Side-chain replacements in a nanobody against a Micrarchaeota DUF211 protein

The target is a DUF211 domain-containing protein from unclassified Candidatus Micrarchaeota.

Target sequence: MSMHRAWLRSSTYKKRYSMVKVKLLVLDVMKPIDPGTIELSKSLNELPDVHLVDITITEVERKVEAIKILIEGTDLNYEAIRKLLERHGASIHNVERVTTNKV

Starting nanobody, numbered sequentially: QVQLQESGGGLVQAGGSLRLSCAASGTIVSNNVMGWYRQAPGKEREFVATIFPAGTTSYADSVKGRFTISRDNAKNTVYLQMNSLKPEDTAVYYCAVYRFRDGRRGVRPAYWGQGTQVTVSS

A model of the two together, with the target as the first chain:
């Protein structure tokens, strides 16, 4: 297989990746006590392409909450989610799980 | 790994002010929830203040309105401005970084500095 054919397959590879969407994110997050999880969940659900938000408080320690956020949708925008969390005073510590799907 | 060094403690008269500093290694301050704790002789270490990467702060009721936590990300340093000091504020003050526990189920203050003594005379 020539180097030219390898380049063409790489271009096809890039095109296939543009059809791949993020469907699910599971995030480990630290947040202040306020605003609460209900308000945060509603705010996240207002983002485009978000269909389900599930928030679990795993521990509260001295004004800091550890939460796990599951977000399900059709074409999730990680940067929009991160910025929304930041506006609510939260910070993402880790992306525990990502699910993608080819459409 | 994580290195934290507190400074700025000392002896001050009641009603006075002090500013504590916590120098941290790398980008720890800009990327992590940071806290101040204090421990008086014979007592357990108690929470004083937190600051989040986004700038949100929280305080213990006993210091609210008198103490201000802040940071300078460029210097990777957290500060505690302590005003209207009282003899009851006498303690060793510690800077801490919050971390998830093993298994990522919980959160706790971890990685502590050696502390800086604050003594408030009446």
């Amino acid at each position: 297989m020539s180097m030219h054919r390898a380049w063409l397959r790489s271009s096809t590879y890039k095109k296939r990746y543009s059809m791949v969407k993020v469907k699910l994110l599971v995030l480990d997050v630290m947040k202040p006590i306020d605003p609460g999880t209900i308000e945060l969940s509603k705010s996240l659900n207002e983002l485009p392409d978000v269909h389900l938000v599930d928030i679990t408080i795993t521990e509260v320690e001295r004004k800091v909450e550890a939460i796990k956020i599951l977000i399900e949708g059709t074409d999730l925008n990680y940067e929009a989610i991160r910025k929304l969390l930041e506006r609510h005073g939260a910070s993402i510590h880790n992306v525990e799980r990502v699910t993608t799907n080819k459409v | 790994q994580v290195q934290l060094q507190e400074s700025g403690g000392g002896l001050v008269q009641a009603g006075g002010s002090l500013r504590l500093s916590c120098a941290a290694s790398g980008t720890i301050v800009s990327n992590n929830v940071m806290g101040w704790y204090r421990q008086a002789p014979g007592k357990e270490r108690e929470f004083v203040a937190t600051i989040f990467p986004a700038g949100t702060t929280s305080y213990a009721d006993s210091v609210k309105g008198r103490f201000t936590i802040s940071r300078d990300n460029a210097k990777n340093t957290v500060y505690l401005q302590m005003n209207s000091l009282k003899p009851e504020d006498t303690a060793v003050y510690y800077c801490a970084v919050y971390r998830f526990r093993d298994g990522r189920r919980g959160v706790r203050p971890a990685y502590w500095g050696q502390g800086t003594q604050v003594t408030v005379s009446s």

All structures and binding outcomes here are a model's in silico predictions, not measurements.

The first design carries S58K+F100V, and predicted affinity decreases, so the starting nanobody stays. Its F100, in CDR3, lies across target D28, V29, M30, A66 and H93, while S58, in CDR2, meets target K63. The variant cannot be placed reliably, but valine may cover too little of that patch, and lysine may repel K63.

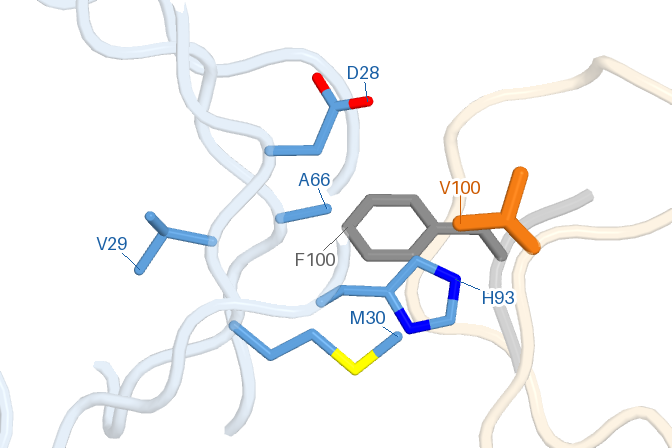
F100V beside target D28, M30 and H93, with the old side chain gray, the new one orange and target residues blue. In every panel, a dashed line is a polar contact in that particular model; the text follows the consensus of the predictions, so the two can differ.

With S58D+R104G, the modelled interface improves, making this the best design so far. Binder D58 adds a salt bridge to target K63. In CDR3, glycine gives up the arginine's salt bridge to target D28 and its contact with N94. The new charge pair may outweigh that loss, or glycine may ease the loop's fit.

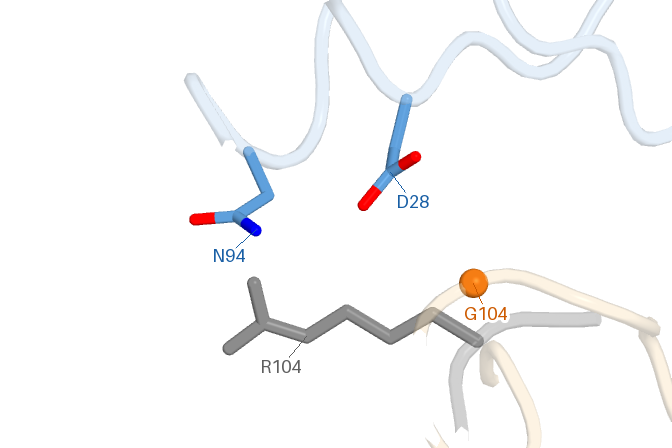
R104G with target D28 and N94.

F52L+Y98K is predicted to destabilize the complex greatly and is dropped. Binder F52 in CDR2 contacts target M30, K31, P32 and V64, and Y98 in CDR3 shares M30 and V64. No dependable new pose emerges. Removing both rings and bringing a charge to this greasy surface is a plausible cause.

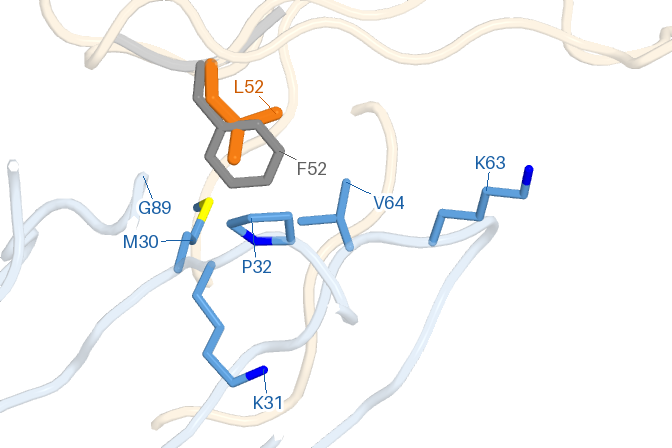
F52L among target M30, K31, P32 and V64.

Predicted affinity falls sharply with F52L+G106S+V107L, which is also discarded. Binder V107 rests against target M30, V64 and A66 and makes a backbone hydrogen bond to E59, while the neighboring glycine only grazes the target. The new geometry is uncertain, but extra bulk could displace this stretch of CDR3, compounding the loss of the F52 ring.

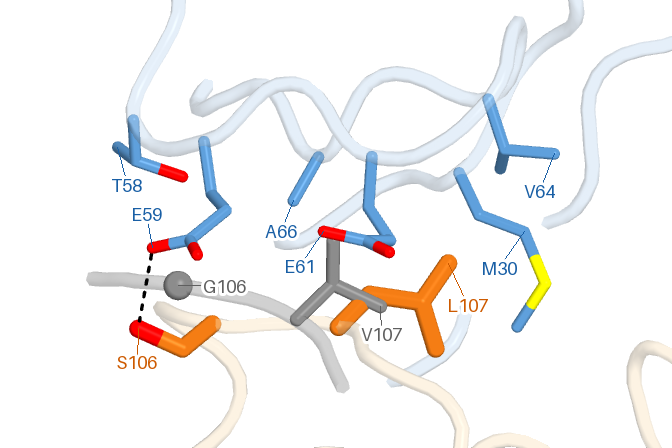
G106S+V107L near target M30, E59, V64 and A66.

The F100W+R101Y design is much less likely to bind, by the model, and is not kept. Tyrosine cannot reproduce binder R101's salt bridge to target E59, and tryptophan may be too large for the patch around target M30 and H93. Without a trustworthy pose, both explanations remain inferences.

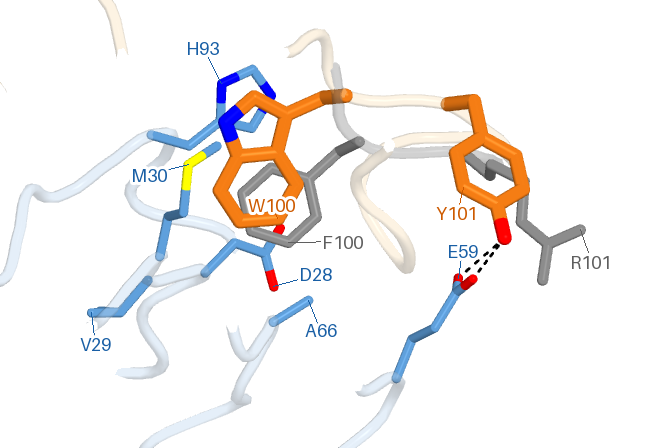
F100W+R101Y with target D28, M30, E59 and H93.

T56V+Y59W improves the modelled interface greatly, and both CDR2 replacements carry forward. Valine swaps threonine's hydroxyl for a methyl, keeps the contact with target P32 and also reaches G89, which suggests a better nonpolar fit. Binder residue 59 only brushes target K63 before and after, so contacts reveal little about its role. Elsewhere, binder V33 gains target V64, binder F52 loses target M30, and binder K64 is no longer near the like charge of target K63.

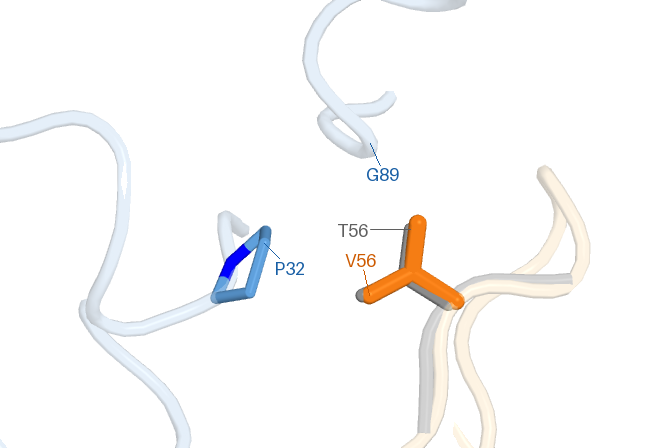
T56V beside target P32 and G89.

With F52R+D58V, the modelled interface deteriorates badly, and neither replacement stays. In the best design so far, F52 sits against target K31, P32 and V64, and D58 touches target K63, though now without a clear salt bridge. The variant's position is unresolved, but adding a positive charge and removing a negative one probably suits these lysines poorly.

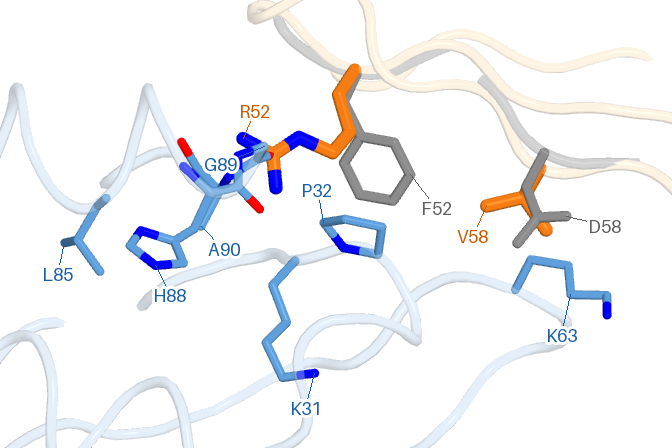
F52R+D58V laid onto the earlier design's pose, near target K31, P32 and K63.

A54S+D58M+P109R brings a large decrease in predicted affinity and is set aside. Binder A54 contacts target E86 and G89, D58 meets target K63, and P109 leans on target E61. The model finds no convincing arrangement afterward. Losing the acid or the proline's restraint on CDR3 could each contribute.

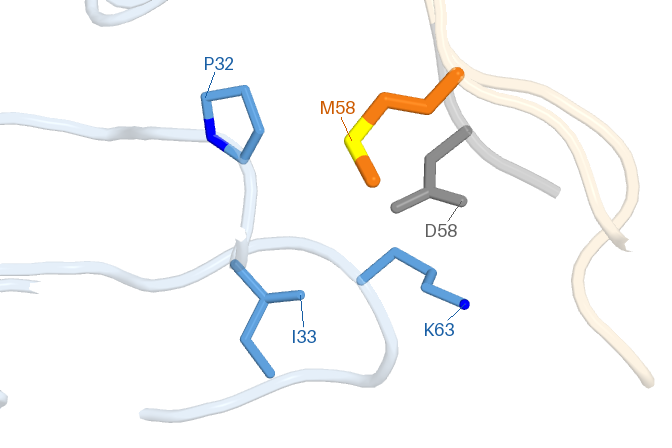
D58M with target P32, I33 and K63.

By the model, N31V+V33N makes binding far less likely, so CDR1 stays as it was. Binder N31 hardly reaches target H93, whereas V33 nestles against target M30 and V64. A polar amide would seem a poor partner for those hydrophobic side chains, although the new contacts cannot be established.

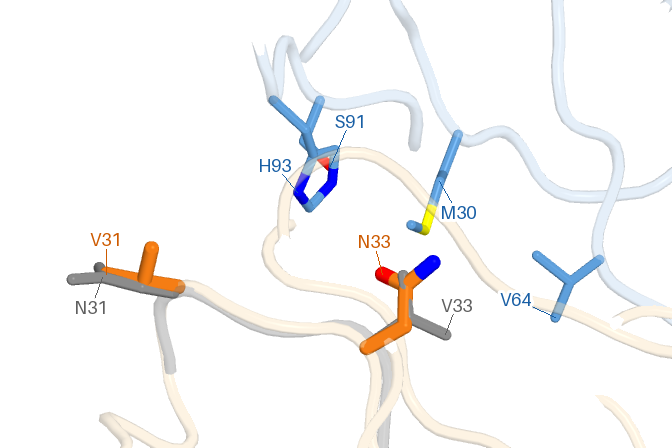
N31V+V33N superimposed on the earlier design's pose, with target M30, V64 and H93.

D58S+P109G is predicted to destabilize the complex strongly and is rejected. Serine removes the negative charge beside target K63, and glycine replaces the rigid ring resting on target E61. No reliable structure results, but a floppier CDR3 would generally cost more to order on binding.

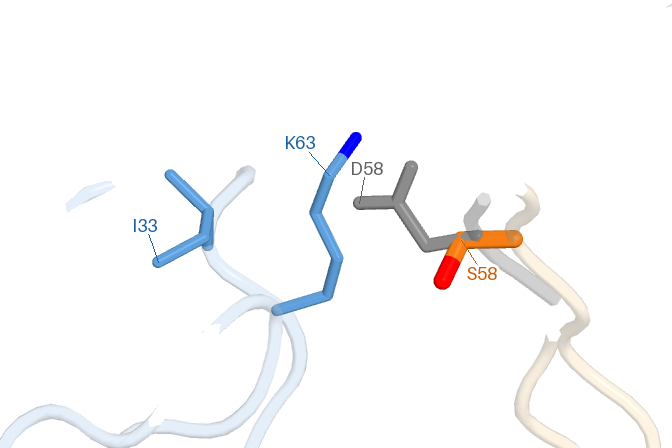
D58S beside target I33 and K63.

Predicted affinity decreases with W59Y+R101Y+G104R, leaving the best design so far unchanged. Binder Y101 contacts and hydrogen-bonds to target E59 in place of the salt bridge. R104 regains target N94 and the salt bridge to D28, but loses the backbone hydrogen bond that glycine had been making to target T58. Binder Y59 still skims target K63, and binder K64 again approaches that like charge. The restored salt bridge apparently cannot offset the other changes.

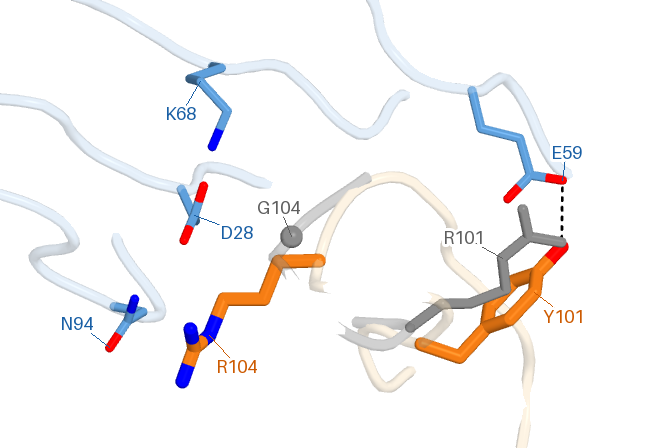
R101Y+G104R with target D28, E59, K68 and N94.

The modelled interface deteriorates severely with D58Y+G104T, and both are dropped. Tyrosine puts a bulky neutral ring where the acid meets target K63. Threonine may restrict the backbone shape that lets binder G104 hydrogen-bond to target T58, but the pose is too uncertain to confirm this.

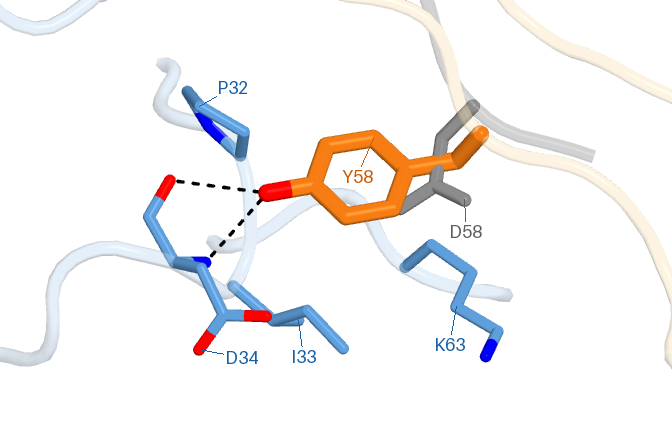
D58Y near target P32, I33, D34 and K63.

G103Y+V107S leaves the nanobody much less likely to bind, by the model, and goes no further. Binder G103 only lightly touches target K68 and E96, while V107 covers target M30, V64 and A66. The new contacts are unknown. Serine presumably gives up hydrophobic packing, and tyrosine may strain the loop.

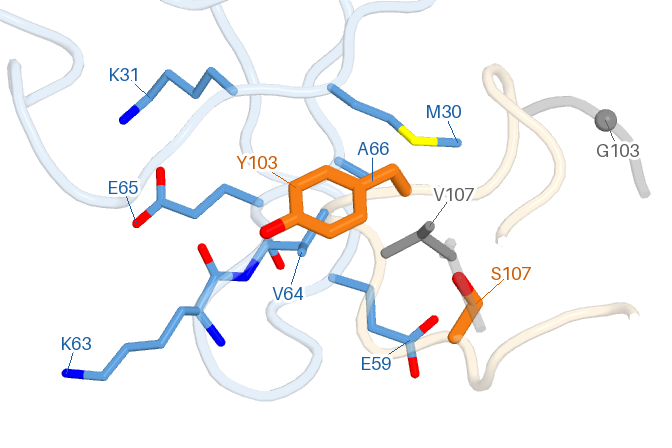
G103Y+V107S overlaid on the earlier design's pose, with target M30, E59, V64 and A66.

A54G+R105S lowers predicted affinity and is not retained. Without its methyl group, binder residue 54 loses target G89 and scarcely reaches E86, although binder F52 picks up G89. S105 preserves the arginine's backbone hydrogen bond to target T58. The visible loss is therefore at 54, but the two replacements are not tested separately.

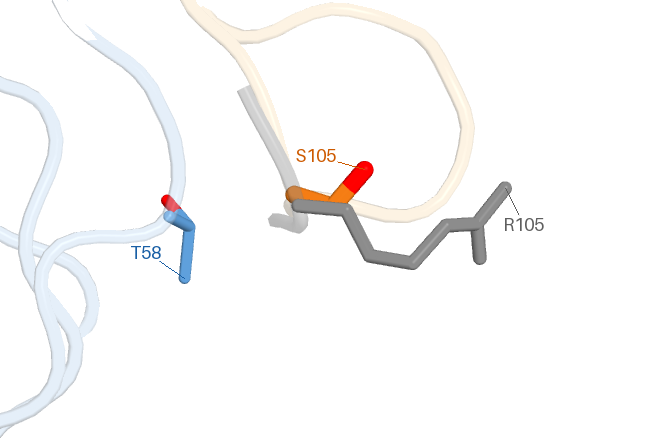
R105S beside target T58.

For P53L+P109T, the model predicts a much less stable complex, so both prolines stay. Binder P53 rests on target S91 and P109 on target E61. The variant has no well-defined placement, perhaps because these rings help shape CDR2 and CDR3 as well as making contacts.

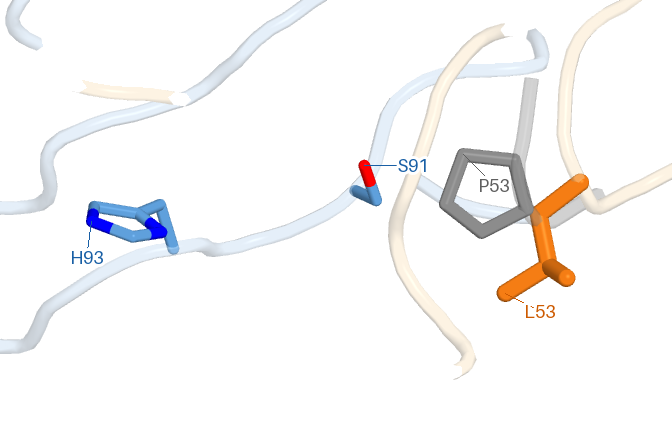
P53L with target S91 and H93.

P53Y+V107R sharply decreases predicted affinity and is discarded too. Tyrosine replaces the compact proline at target S91, and arginine brings a long, charged chain to the valine's site on target M30, V64 and A66. Crowding is a reasonable guess, though there is no firm pose to check.

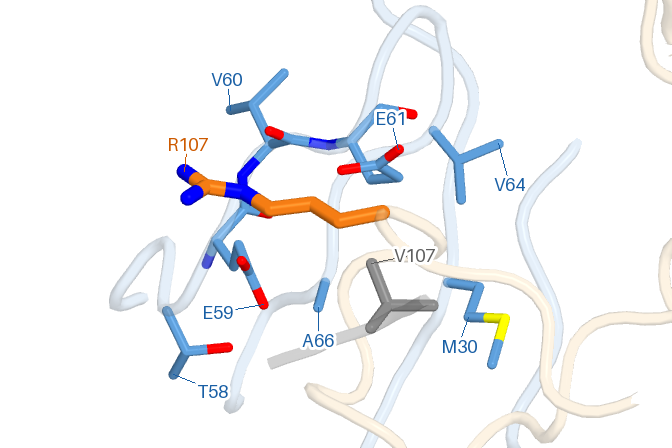
V107R laid onto the earlier design's pose, among target M30, E59, V64 and A66.

With T50I+F100R, the modelled interface deteriorates greatly, and neither is adopted. Binder T50 already touches target V64, so isoleucine may lack room. Arginine at 100 could in principle pair with target D28, but may suit neighboring M30 and A66 poorly. The model does not settle on an arrangement.

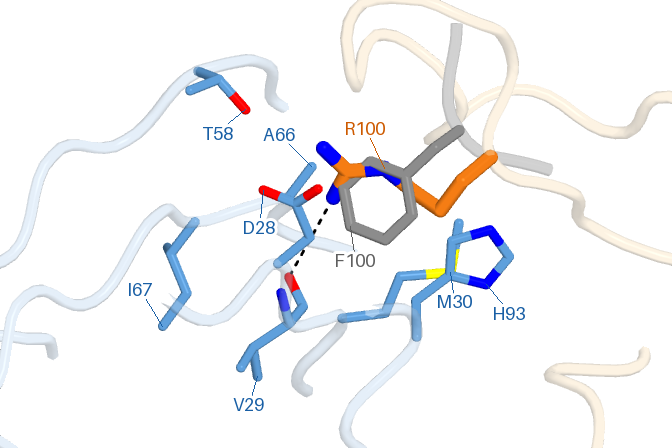
F100R near target D28, M30, A66 and H93.

With I28T+F100L+R105W, predicted affinity increases, giving a new best design so far. Binder W105 trades a backbone hydrogen bond to target T58 for packing across target T56, T58 and K68, whose methyl and methylene groups plausibly suit a broad ring. L100 keeps target D28, M30 and H93 while releasing V29 and A66. Binder residue 28, in CDR1, has no consistent target contact in either form. The tryptophan is an appealing explanation, but its effect is not isolated.

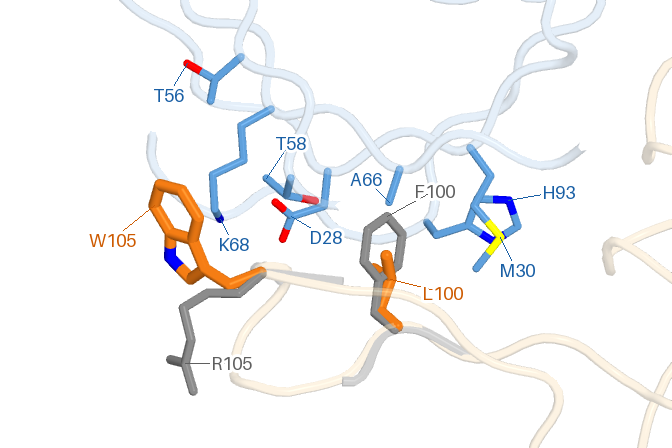
F100L+R105W with target M30, T56, T58, K68 and H93.

L100W+G104R+W105S is predicted to destabilize the complex severely and is dropped. Serine cannot cover target T56, T58 and K68 as the ring does, and arginine removes a flexible glycine at the edge of the contact. Tryptophan at 100 may again crowd target M30 and H93, though the variant's placement is unreliable.

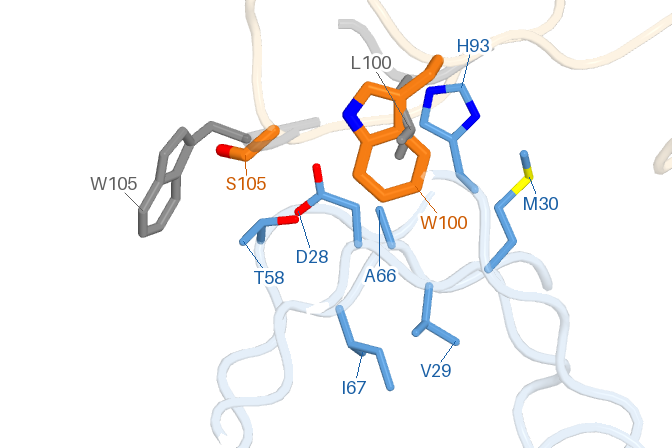
L100W+W105S near target D28, M30, T58 and H93.

The best design overall carries I28T+T56V+S58D+Y59W+F100L+R104G+R105W. Its interface is confidently modelled, and its predicted affinity is far above that of the starting nanobody.

Its sequence: QVQLQESGGGLVQAGGSLRLSCAASGTTVSNNVMGWYRQAPGKEREFVATIFPAGVTDWADSVKGRFTISRDNAKNTVYLQMNSLKPEDTAVYYCAVYRLRDGGWGVRPAYWGQGTQVTVSS

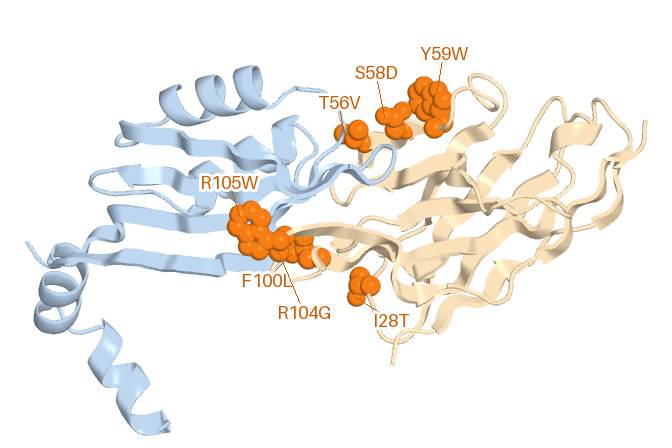
The whole final complex, with the target pale blue, the binder pale orange and side chains that differ from the start as orange spheres.

Against this target, the predictions favor hydrophobic cover over M30, P32 and V64, supplied by binder V33, F52, V56, Y98, L100 and V107. Around that core, they favor aspartate at binder position 58 near target K63, arginine at 101 paired with target E59, and tryptophan at 105 across target T56, T58 and K68. Leucine or phenylalanine serves at 100, and the preferred loops keep P53, A54, G104 and P109, with W59 accompanying V56.

The predictions argue against polar or charged replacements in the core, tryptophan at 100, removing the acid at 58, and replacing the loop prolines. Since every design changes several residues together, these preferences are inferred from combinations.